Researcher: The target is an ABM domain-containing protein from Chloroflexota, and its site mixes oily side chains, acidic groups and exposed strand backbone. How can an antibody Fv cover the oily parts while satisfying the polar ones?

The target sequence is: MISLHVYFNPKSGHEKSLENGISEKWITAMAKQKGFLKAVLLKKFEDSSLIKAGGKTPENVFEVISYWNSEEERLAWVAKPIHDQVFNPLIEISEEVSFTLQNVKHVWKF

The starting heavy and light chains are: VH: QVQLKQSGPGLVQPSQSLSITCTVSGFSLRNADIHWVRQSPGKGLEWLGVINNKGKTYYNTPFTSRLSINKDNSKSQVFFKMNSLQSNDTAIYYCARGQVLQPGHFDYWGQGTLVTVSA VL: DILLTQSPVILSVSPGERVSFSCRASQSIKFLLHWYQQRTNGSPRLLIKYAKNLMSGIPSRFSGSGSGTDFTLSINSVESEDIADYYCQQNYGGSLTFGAGTKLELK

In silico complex, binder last:
Amino acid sequence: MISLHVYFNPKSGHEKSLENGISEKWITAMAKQKGFLKAVLLKKFEDSSLIKAGGKTPENVFEVISYWNSEEERLAWVAKPIHDQVFNPLIEISEEVSFTLQNVKHVWKF
Amino acid sequence: QVQLKQSGPGLVQPSQSLSITCTVSGFSLRNADIHWVRQSPGKGLEWLGVINNKGKTYYNTPFTSRLSINKDNSKSQVFFKMNSLQSNDTAIYYCARGQVLQPGHFDYWGQGTLVTVSA
Amino acid sequence: DILLTQSPVILSVSPGERVSFSCRASQSIKFLLHWYQQRTNGSPRLLIKYAKNLMSGIPSRFSGSGSGTDFTLSINSVESEDIADYYCQQNYGGSLTFGAGTKLELK
């Protein structure tokens, strides 16, 4: 099991359209893919008390975490033409898009 | 209209440096990787290295000591420099685009720069 | 480095024939193989990414298949514009490598 973390900073005036494109286009198509487990759309939290206590300030407005059975299945998804169709418009309205990949060691369900 | 346009010298003397500028349009260097590949009759297509969207560089092992890739995001330019050229460095040099999340293939290529290293 | 062996070196065919290009990897590269076309005096053009995914704007007569070590590019009905060199390329290893190419020519 792996998690892919994608970080977005929208261009000025594009925050709402980027959020909508992520949720309505990109994640909607992603959720139909073999090996997809779940996704979470995160927005930067503005709690200054934790930041003042030495908390790390997120550099990006949005983060999408997607969970997959395997990296092979995640990569097979991004290789498809439909991925270009739903993701490339998000790139165009973003100042920067960055990412990281992690292994999921353990999942706890209570 | 994604384009990569290359400029630089065609004739280089031995032991000199090669400099090629790749100017891109139709996309932002902040959201793409730029790879360099050369093509020669003796060795075919060889991957030389990459500068990623964050500006970090990775070079193919044989070239690490003499290859330098830099970029200027505001000018949409990537700068390729290779030192200490020999006759076996005669090749066509390409810049090529890699996309975010889809590493390791090249969807758009520059027109190529023929580099001849005289004996 | 991962070696990619392309065969044959040259394919000579008549227009309308089906043709297949072989690429064999020295170790499993899963599906991390890509195909390029290069016409005379042209730059490489990405045809197929990740073994089987046809790029936008590439004619549907082109297809790719395979995984692991053995990969095939096919043209189901060759046209004169398909005269070119064809290269496979992998990104499974730390260094990206290309095959030596297969030349397609018409009889």
């Amino acid at each position: 099991m792996i998690s892919l973390h994608v970080y977005f900073n929208p261009k000025s005036g594009h925050e709402k359209s980027l959020e909508n494109g992520i949720s309505e286009k990109w994640i909607t198509a992603m959720a139909k893919q073999k090996g997809f487990l779940k996704a979470v759309l995160l927005k930067k939290f503005e709690d200054s008390s934790l930041i003042k206590a030495g908390g790390k300030t997120p550099e990006n407005v949005f983060e999408v975490i997607s969970y997959w059975n395997s990296e092979e299945e995640r990569l097979a998804w991004v290789a498809k033409p439909i991925h270009d169709q739903v993701f490339n418009p998000l790139i165009e309205i973003s100042e920067e898009v960055s990412f990281t990949l992690q292994n999921v060691k353990h999942v706890w369900k209570f | 209209q994604v384009q990569l346009k290359q400029s630089g010298p065609g004739l280089v003397q031995p032991s000199q440096s090669l400099s090629i500028t790749c100017t891109v349009s139709g996309f932002s260097l902040r959201n793409a990787d730029i790879h360099w590949v050369r093509q020669s009759p003796g060795k075919g297509l060889e991957w030389l290295g990459v500068i990623n969207n964050k500006g970090k560089t990775y070079y193919n092992t044989p070239f690490t000591s003499r290859l330098s890739i830099n970029k200027d995001n505001s000018k949409s330019q990537v700068f390729f420099k290779m030192n200490s050229l020999q006759s076996n460095d005669t090749a066509i040099y390409y810049c090529a685009r890699g996309q975010v999340l889809q590493p390791g293939h090249f969807d758009y290529w520059g027109q190529g720069t023929l580099v001849t290293v005289s004996a | 480095d991962i070696l990619l062996t392309q065969s044959p070196v040259i394919l000579s065919v008549s227009p309308g024939e089906r043709v297949s290009f072989s690429c064999r990897a020295s170790q499993s590269i899963k599906f991390l193989l890509h195909w390029y076309q290069q016409r005379t005096n042209g730059s490489p053009r990405l045809l197929i990414k990740y073994a089987k995914n046809l790029m936008s704007g590439i004619p549907s007569r082109f297809s790719g298949s395979g995984s692991g070590t053995d990969f095939t590019l096919s043209i189901n009905s060759v046209e004169s514009e398909d005269i070119a060199d064809y290269y496979c390329q992998q990104n499974y290893g730390g260094s990206l490598t290309f095959g030596a190419g297969t030349k397609l020519e018409l009889k």

Modeller: The structures and binding verdicts here are all computed, with nothing measured. Numbering runs sequentially along each chain. Heavy or light marks an antibody residue, and each mutant is built on the incumbent, the best design so far.

Researcher: Take heavy alanine 32 to tyrosine, in CDR-H1, where the alanine makes no lasting contact. How does its affinity compare with the starting design's?

Modeller: It is predicted to outperform the start and becomes the incumbent. The ring lies against target Ile91, probably covering a nonpolar surface that alanine cannot reach.

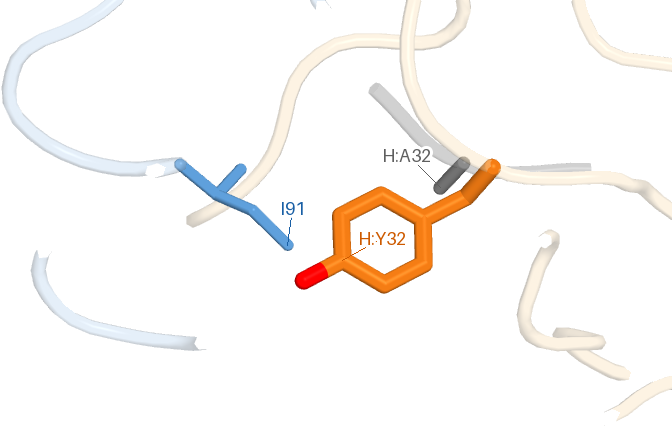
Heavy alanine 32 to tyrosine beside target Ile91, with the old side chain gray, the new one orange and the target blue. Throughout, dashed lines are the polar contacts of just the one model drawn; the text follows the consensus of the predictions, so the two can differ.

Researcher: In CDR-H2, heavy lysine 54 to valine comes with heavy tyrosine 58 to leucine. The lysine now only grazes target Ser98, and the tyrosine has no persistent contact. True or false: this mutant binds less tightly.

Modeller: False; it is predicted to bind more tightly, and both replacements stay. Heavy Val54 skims target Glu96 and Ser98, while heavy Leu58 makes no regular contact. Such light touches do not explain the gain.

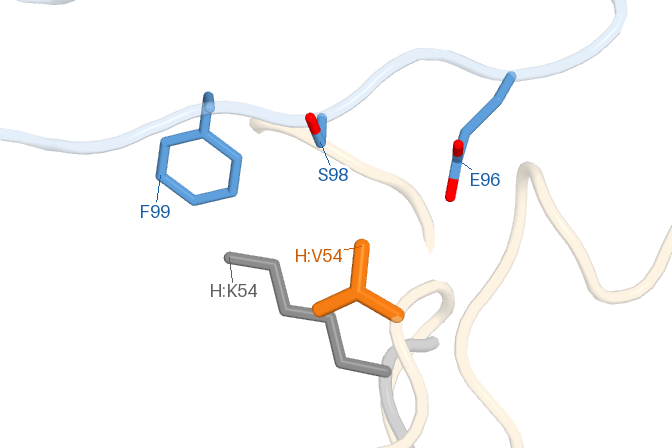
Heavy lysine 54 to valine near target Glu96, Ser98 and Phe99.

Researcher: Heavy Asn53 hydrogen-bonds to the backbone of target Val97. How would asparagine 53 to tyrosine change engagement?

Modeller: It weakens predicted engagement. Tyrosine rests on target Ser98 and Phe99 and bonds to the latter's backbone, but gives up the Val97 bond. The small amide probably suits this strand better.

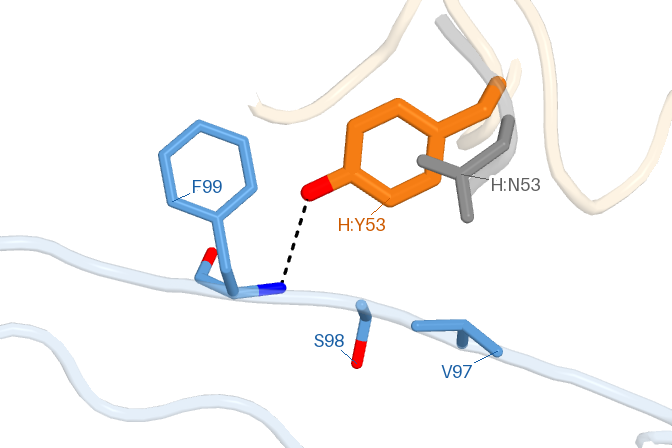
Heavy asparagine 53 to tyrosine with target Val97, Ser98 and Phe99.

Researcher: In CDR-H3, take heavy valine 100 to isoleucine, glutamine 102 to serine and proline 103 to arginine, plus light leucine 32 to histidine. The valine touches target Phe99, the glutamine bonds to target Asp84 and the Val78 backbone, and the proline and leucine meet target Leu75. How does this compare?

Modeller: It outperforms the incumbent in the prediction, so all four carry forward. Heavy Ile100 meets target Phe87 and Val97, and heavy Arg103 meets target Phe99. Heavy Ser102 touches target Val78 without either bond, and light His32 only brushes target Leu75. Better nonpolar filling may help, but no replacement can take sole credit.

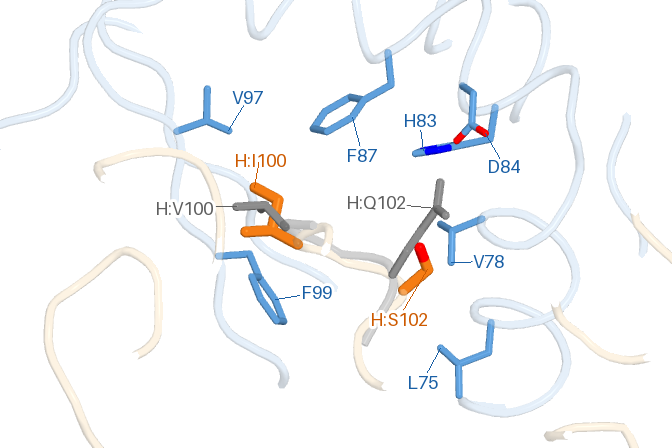
Heavy valine 100 to isoleucine and glutamine 102 to serine, with target Val78, Asp84, Phe87, Val97 and Phe99.

Researcher: Heavy Val54 skims target Ser98. True or false: valine 54 to leucine binds less tightly.

Modeller: False; predicted binding is roughly equal, and valine stays. Leucine also just skims that serine, so its extra carbon apparently finds little to cover.

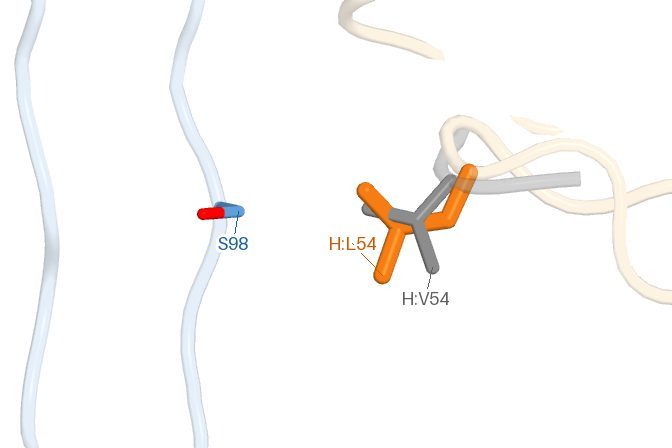
Heavy valine 54 to leucine beside target Ser98.

Researcher: Consider heavy serine 28 to glutamine and serine 102 to leucine, with light lysine 49 and tyrosine 50 each to leucine. In that order, the old residues graze target Glu95, touch Val78, form a salt bridge with Asp84 and cover Ala79. How does engagement change?

Modeller: The modelled engagement weakens greatly. Heavy Gln28 bonds to target Glu92's backbone, and the leucines spread over target Leu75, Val78 and Ala79. But target Asp84 loses its charged partner, a plausible though unisolated cause.

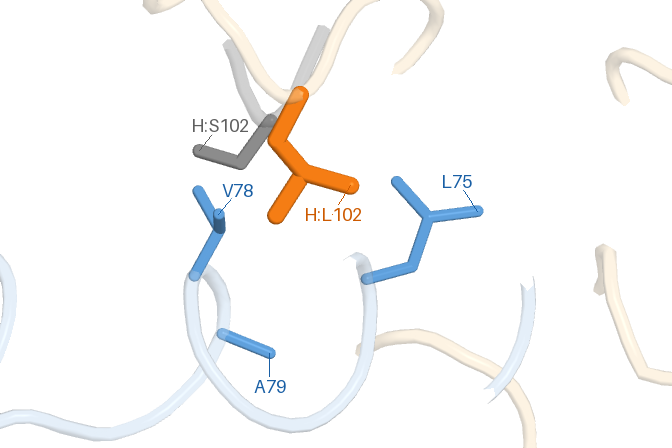
Heavy serine 102 to leucine with target Leu75, Val78 and Ala79.

Researcher: Next come heavy tyrosine 32 to asparagine, asparagine 53 to proline and leucine 101 to phenylalanine, with light asparagine 53 to serine. The first two hold target Ile91 and Val97. The leucine nestles among target Leu4, Val6, Phe87 and Phe99, and the light asparagine meets target Ala79 and Pro81. How does this compare?

Modeller: Its predicted affinity falls far short. Heavy Phe101 reaches further, including to target Trp26 and His83, and light Ser53 keeps a bond to target Ala79's backbone. However, heavy positions 32 and 53 both let go, which may outweigh the added packing.

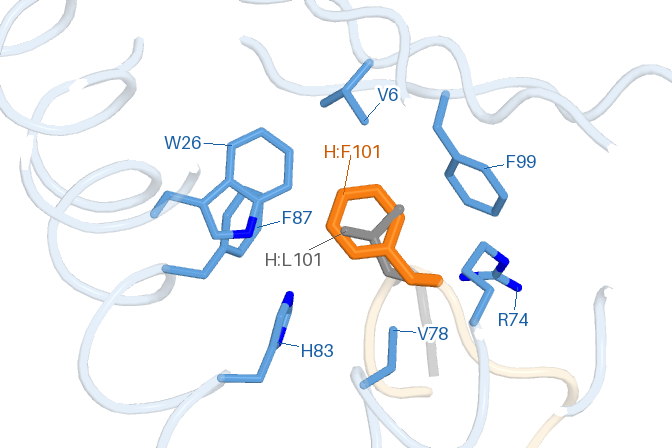
Heavy leucine 101 to phenylalanine among target Val6, Trp26, His83, Phe87 and Phe99.

Researcher: Light phenylalanine 31 to histidine accompanies light tyrosine 50 to glutamine. The first ring covers target Glu72, Leu75 and Ala76, the second Ala79. True or false: binding is less tight.

Modeller: False; computed binding is about equal, and the incumbent stays. Histidine merely grazes target Glu72, while glutamine still covers target Ala79. Neither original ring seems essential on this helix.

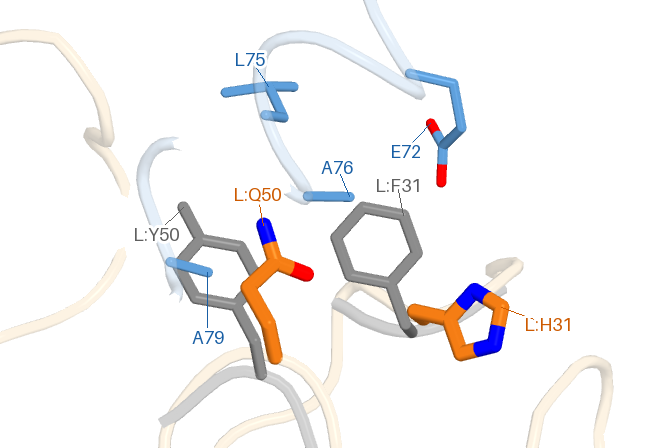
Light phenylalanine 31 to histidine and tyrosine 50 to glutamine, with target Glu72, Leu75, Ala76 and Ala79.

Researcher: Heavy Ile100 touches target Phe87 and Val97, and heavy Ser102 touches target Val78. How would isoleucine 100 to tyrosine with serine 102 to arginine change engagement?

Modeller: It sharply weakens predicted engagement. Tyrosine adds bonds to the target's strand backbone and arginine moves to target Phe99, but neighbouring heavy Leu101 loses target Val6 and its backbone bond to target Arg74. The added bulk may displace the loop.

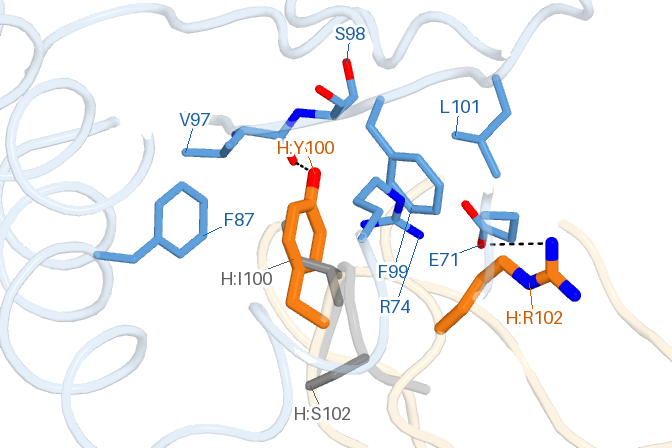
Heavy isoleucine 100 to tyrosine and serine 102 to arginine, with target Arg74, Phe87, Val97, Ser98 and Phe99.

Researcher: Take heavy asparagine 31 to alanine with light tyrosine 50 to asparagine. The heavy asparagine touches target Ile91 and Glu96 and bonds to Val97's backbone; the tyrosine covers target Ala79. How does this compare?

Modeller: It is expected to fall short. Light Asn50 keeps target Ala79, but heavy Ala31 only grazes the target. Its side chain cannot hydrogen-bond, making it the likelier cause.

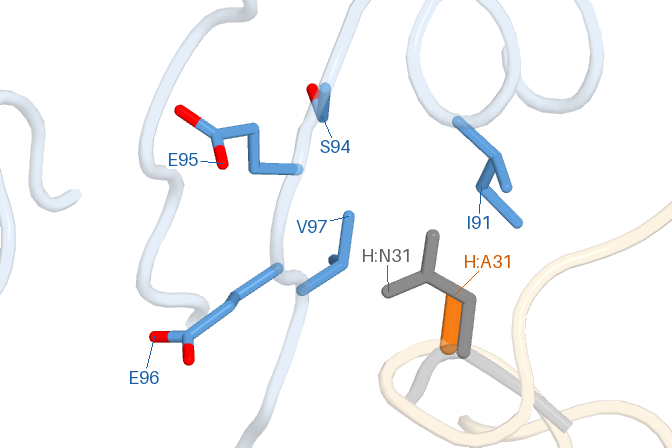
Heavy asparagine 31 to alanine near target Ile91, Glu96 and Val97.

Researcher: Heavy Leu101 sits among target Leu4, Val6, Phe87 and Phe99. True or false: leucine 101 to glutamate binds less tightly.

Modeller: True, it is predicted to bind less tightly. Glutamate bonds to target His83 and keeps both phenylalanines, but loses target Leu4 and Val6. One hydrogen bond probably cannot repay stripping water from a charge in this oily pocket.

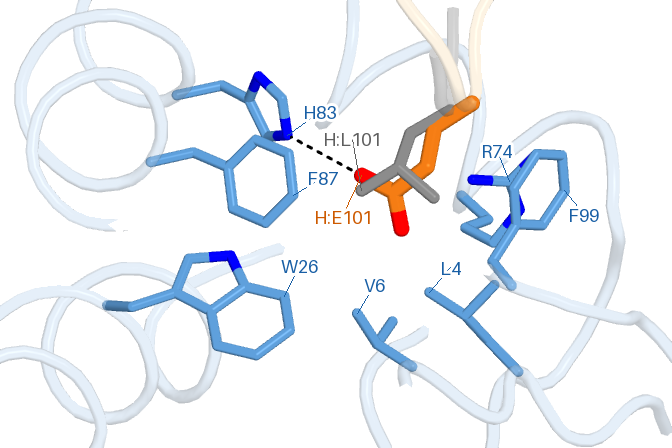
Heavy leucine 101 to glutamate among target Leu4, Val6, His83, Phe87 and Phe99.

Researcher: Heavy Asp33 makes no lasting contact, and heavy Ser102 touches target Val78. How would aspartate 33 to asparagine with serine 102 to glutamine change engagement?

Modeller: It strengthens predicted engagement, giving a new incumbent. Heavy Asn33 stays clear of the target, the restored glutamine touches target Val78, and heavy Gln99 gains a bond to target Asp84. Removing a negative charge may suit this acidic site, though the replacements are not separated.

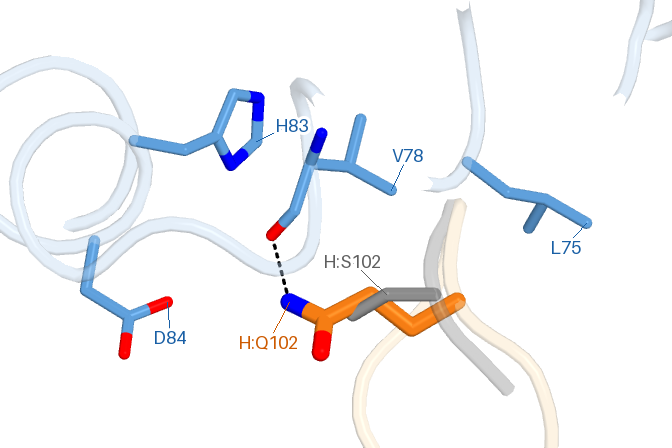
Heavy serine 102 to glutamine near target Leu75, Val78, His83 and Asp84.

Researcher: Heavy asparagine 31 to lysine joins light phenylalanine 31 to tyrosine. The asparagine holds target Ile91, Glu96 and Val97; the ring touches target Ala76. How does this compare?

Modeller: It matches the incumbent closely in the prediction and is not kept. Lysine bonds to the backbones of target Ile91 and Ser94, and tyrosine to that of Ala76. Those gains may be offset by repulsion from target Lys11 and the loss of heavy Gln99's bond.

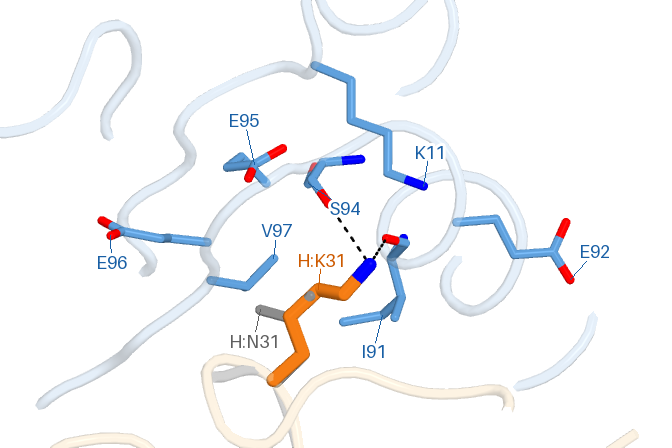
Heavy asparagine 31 to lysine with target Lys11, Ile91, Ser94 and Val97.

Researcher: Heavy Ser28 grazes target Glu95, and heavy Tyr32 covers target Ile91. True or false: serine 28 to leucine with tyrosine 32 to aspartate binds less tightly.

Modeller: True, modelled binding is far weaker. Leucine rests on target Glu95, but aspartate abandons target Ile91. Losing the helpful ring and adding a negative charge near an acidic surface probably both hurt.

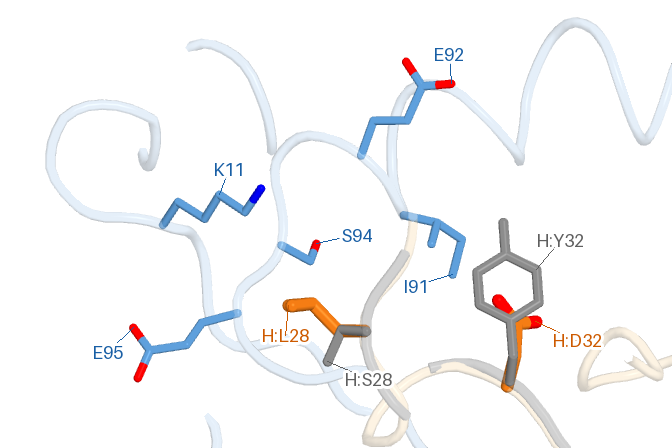
Heavy serine 28 to leucine and tyrosine 32 to aspartate, near target Ile91, Glu92 and Glu95.

Researcher: Heavy Ile100 now touches target Phe87, Val97 and Phe99. How would isoleucine 100 to methionine change engagement?

Modeller: It weakens computed engagement. Methionine lies along target Val97, Ser98 and Phe99 but leaves Phe87. A compact, branched side chain seems to fit better between helix and strand.

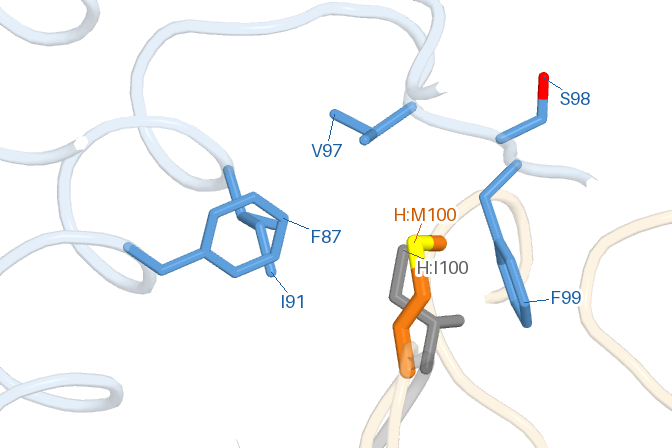
Heavy isoleucine 100 to methionine with target Phe87, Val97, Ser98 and Phe99.

Researcher: How does heavy asparagine 31 to arginine compare, given the asparagine's hold on target Ile91, Glu96 and Val97?

Modeller: It is predicted to fall short. Like lysine, arginine bonds to the backbones of target Ile91 and Ser94 and approaches Lys11. Unlike lysine, it loses contact with target Glu96 and Val97, which may tip the balance.

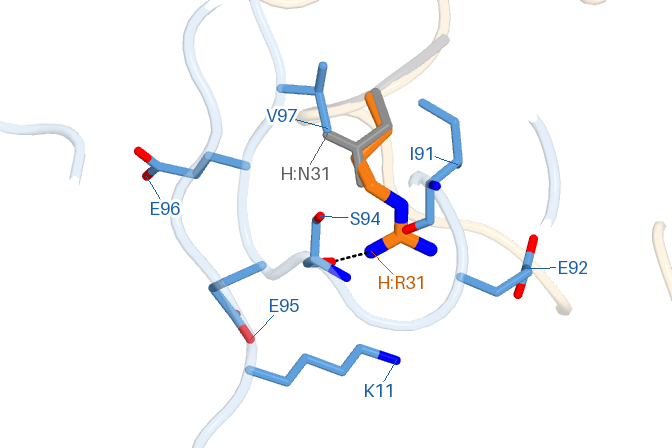
Heavy asparagine 31 to arginine with target Lys11, Ile91, Ser94, Glu96 and Val97.

Researcher: Heavy Arg30 forms a salt bridge with target Glu96, and light Tyr50 covers target Ala79. True or false: arginine 30 to phenylalanine with tyrosine 50 to serine binds less tightly.

Modeller: False; expected binding is roughly equal, so the incumbent stands. Phenylalanine leans on target Glu96, and serine just brushes target Ala79. Neither the bridge nor the tyrosine ring appears indispensable.

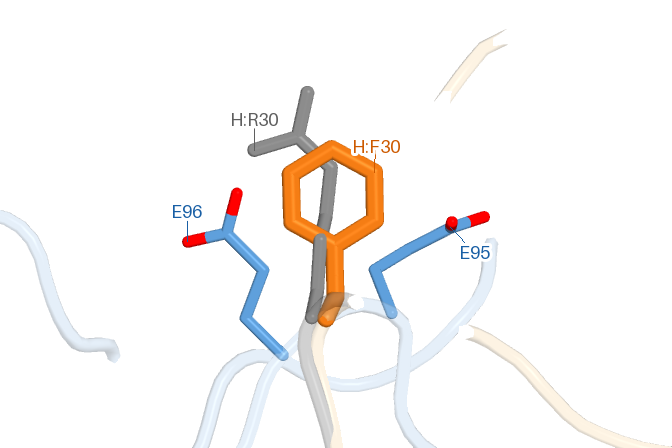
Heavy arginine 30 to phenylalanine beside target Glu95 and Glu96.

Researcher: Heavy Leu101 touches target Phe87 and Phe99, and light Tyr50 covers target Ala79. How would leucine 101 to isoleucine with tyrosine 50 to aspartate change engagement?

Modeller: It weakens predicted engagement. Isoleucine adds target Val6 and Val78, and aspartate keeps target Ala79, though heavy Gln99 loses its bond to target Asp84. Altered branching or the new negative charge could be responsible; the contacts do not decide.

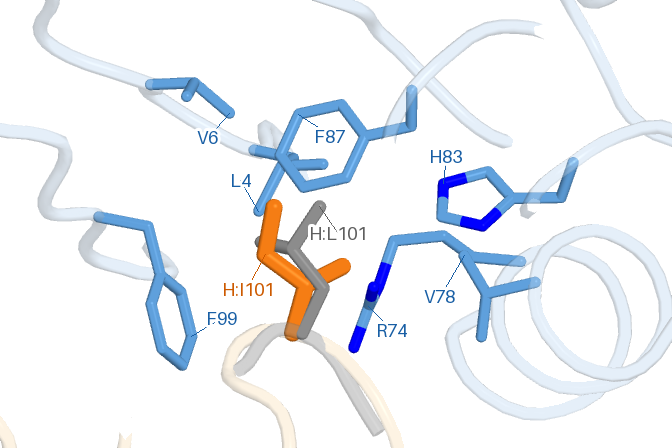
Heavy leucine 101 to isoleucine among target Val6, Val78, Phe87 and Phe99.

Researcher: Which design is best overall?

Modeller: The incumbent, with a confidently modelled interface and predicted binding far better than the start's. It gains heavy Tyr32, Asn33, Val54, Leu58, Ile100 and Arg103, and light His32.

Its sequences are: VH: QVQLKQSGPGLVQPSQSLSITCTVSGFSLRNYNIHWVRQSPGKGLEWLGVINNVGKTLYNTPFTSRLSINKDNSKSQVFFKMNSLQSNDTAIYYCARGQILQRGHFDYWGQGTLVTVSA VL: DILLTQSPVILSVSPGERVSFSCRASQSIKFHLHWYQQRTNGSPRLLIKYAKNLMSGIPSRFSGSGSGTDFTLSINSVESEDIADYYCQQNYGGSLTFGAGTKLELK

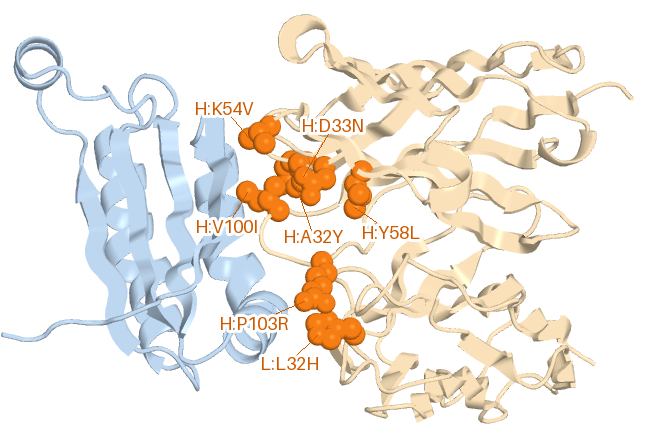
The final complex, with the target pale blue, the antibody pale orange and side chains that differ from the start as orange spheres.

Researcher: What does this target want from a binder?

Modeller: The predictions favor branched nonpolar side chains, heavy Ile100 and Leu101, against target Phe87 and Phe99, and a ring at heavy 32 over target Ile91. They favor small amides at heavy 31 and 53 for target Val97's backbone, and designs in which light Lys49 and heavy Gln99 partner target Asp84. Light 31 and 50 and heavy 30 appear more tolerant.

They disfavor a charge at heavy 101, methionine at heavy 100, tyrosine at heavy 53 and arginine at heavy 31. On evidence from combined replacements, they also argue against crowding CDR-H3 or adding acidic residues, even where individual contacts multiply.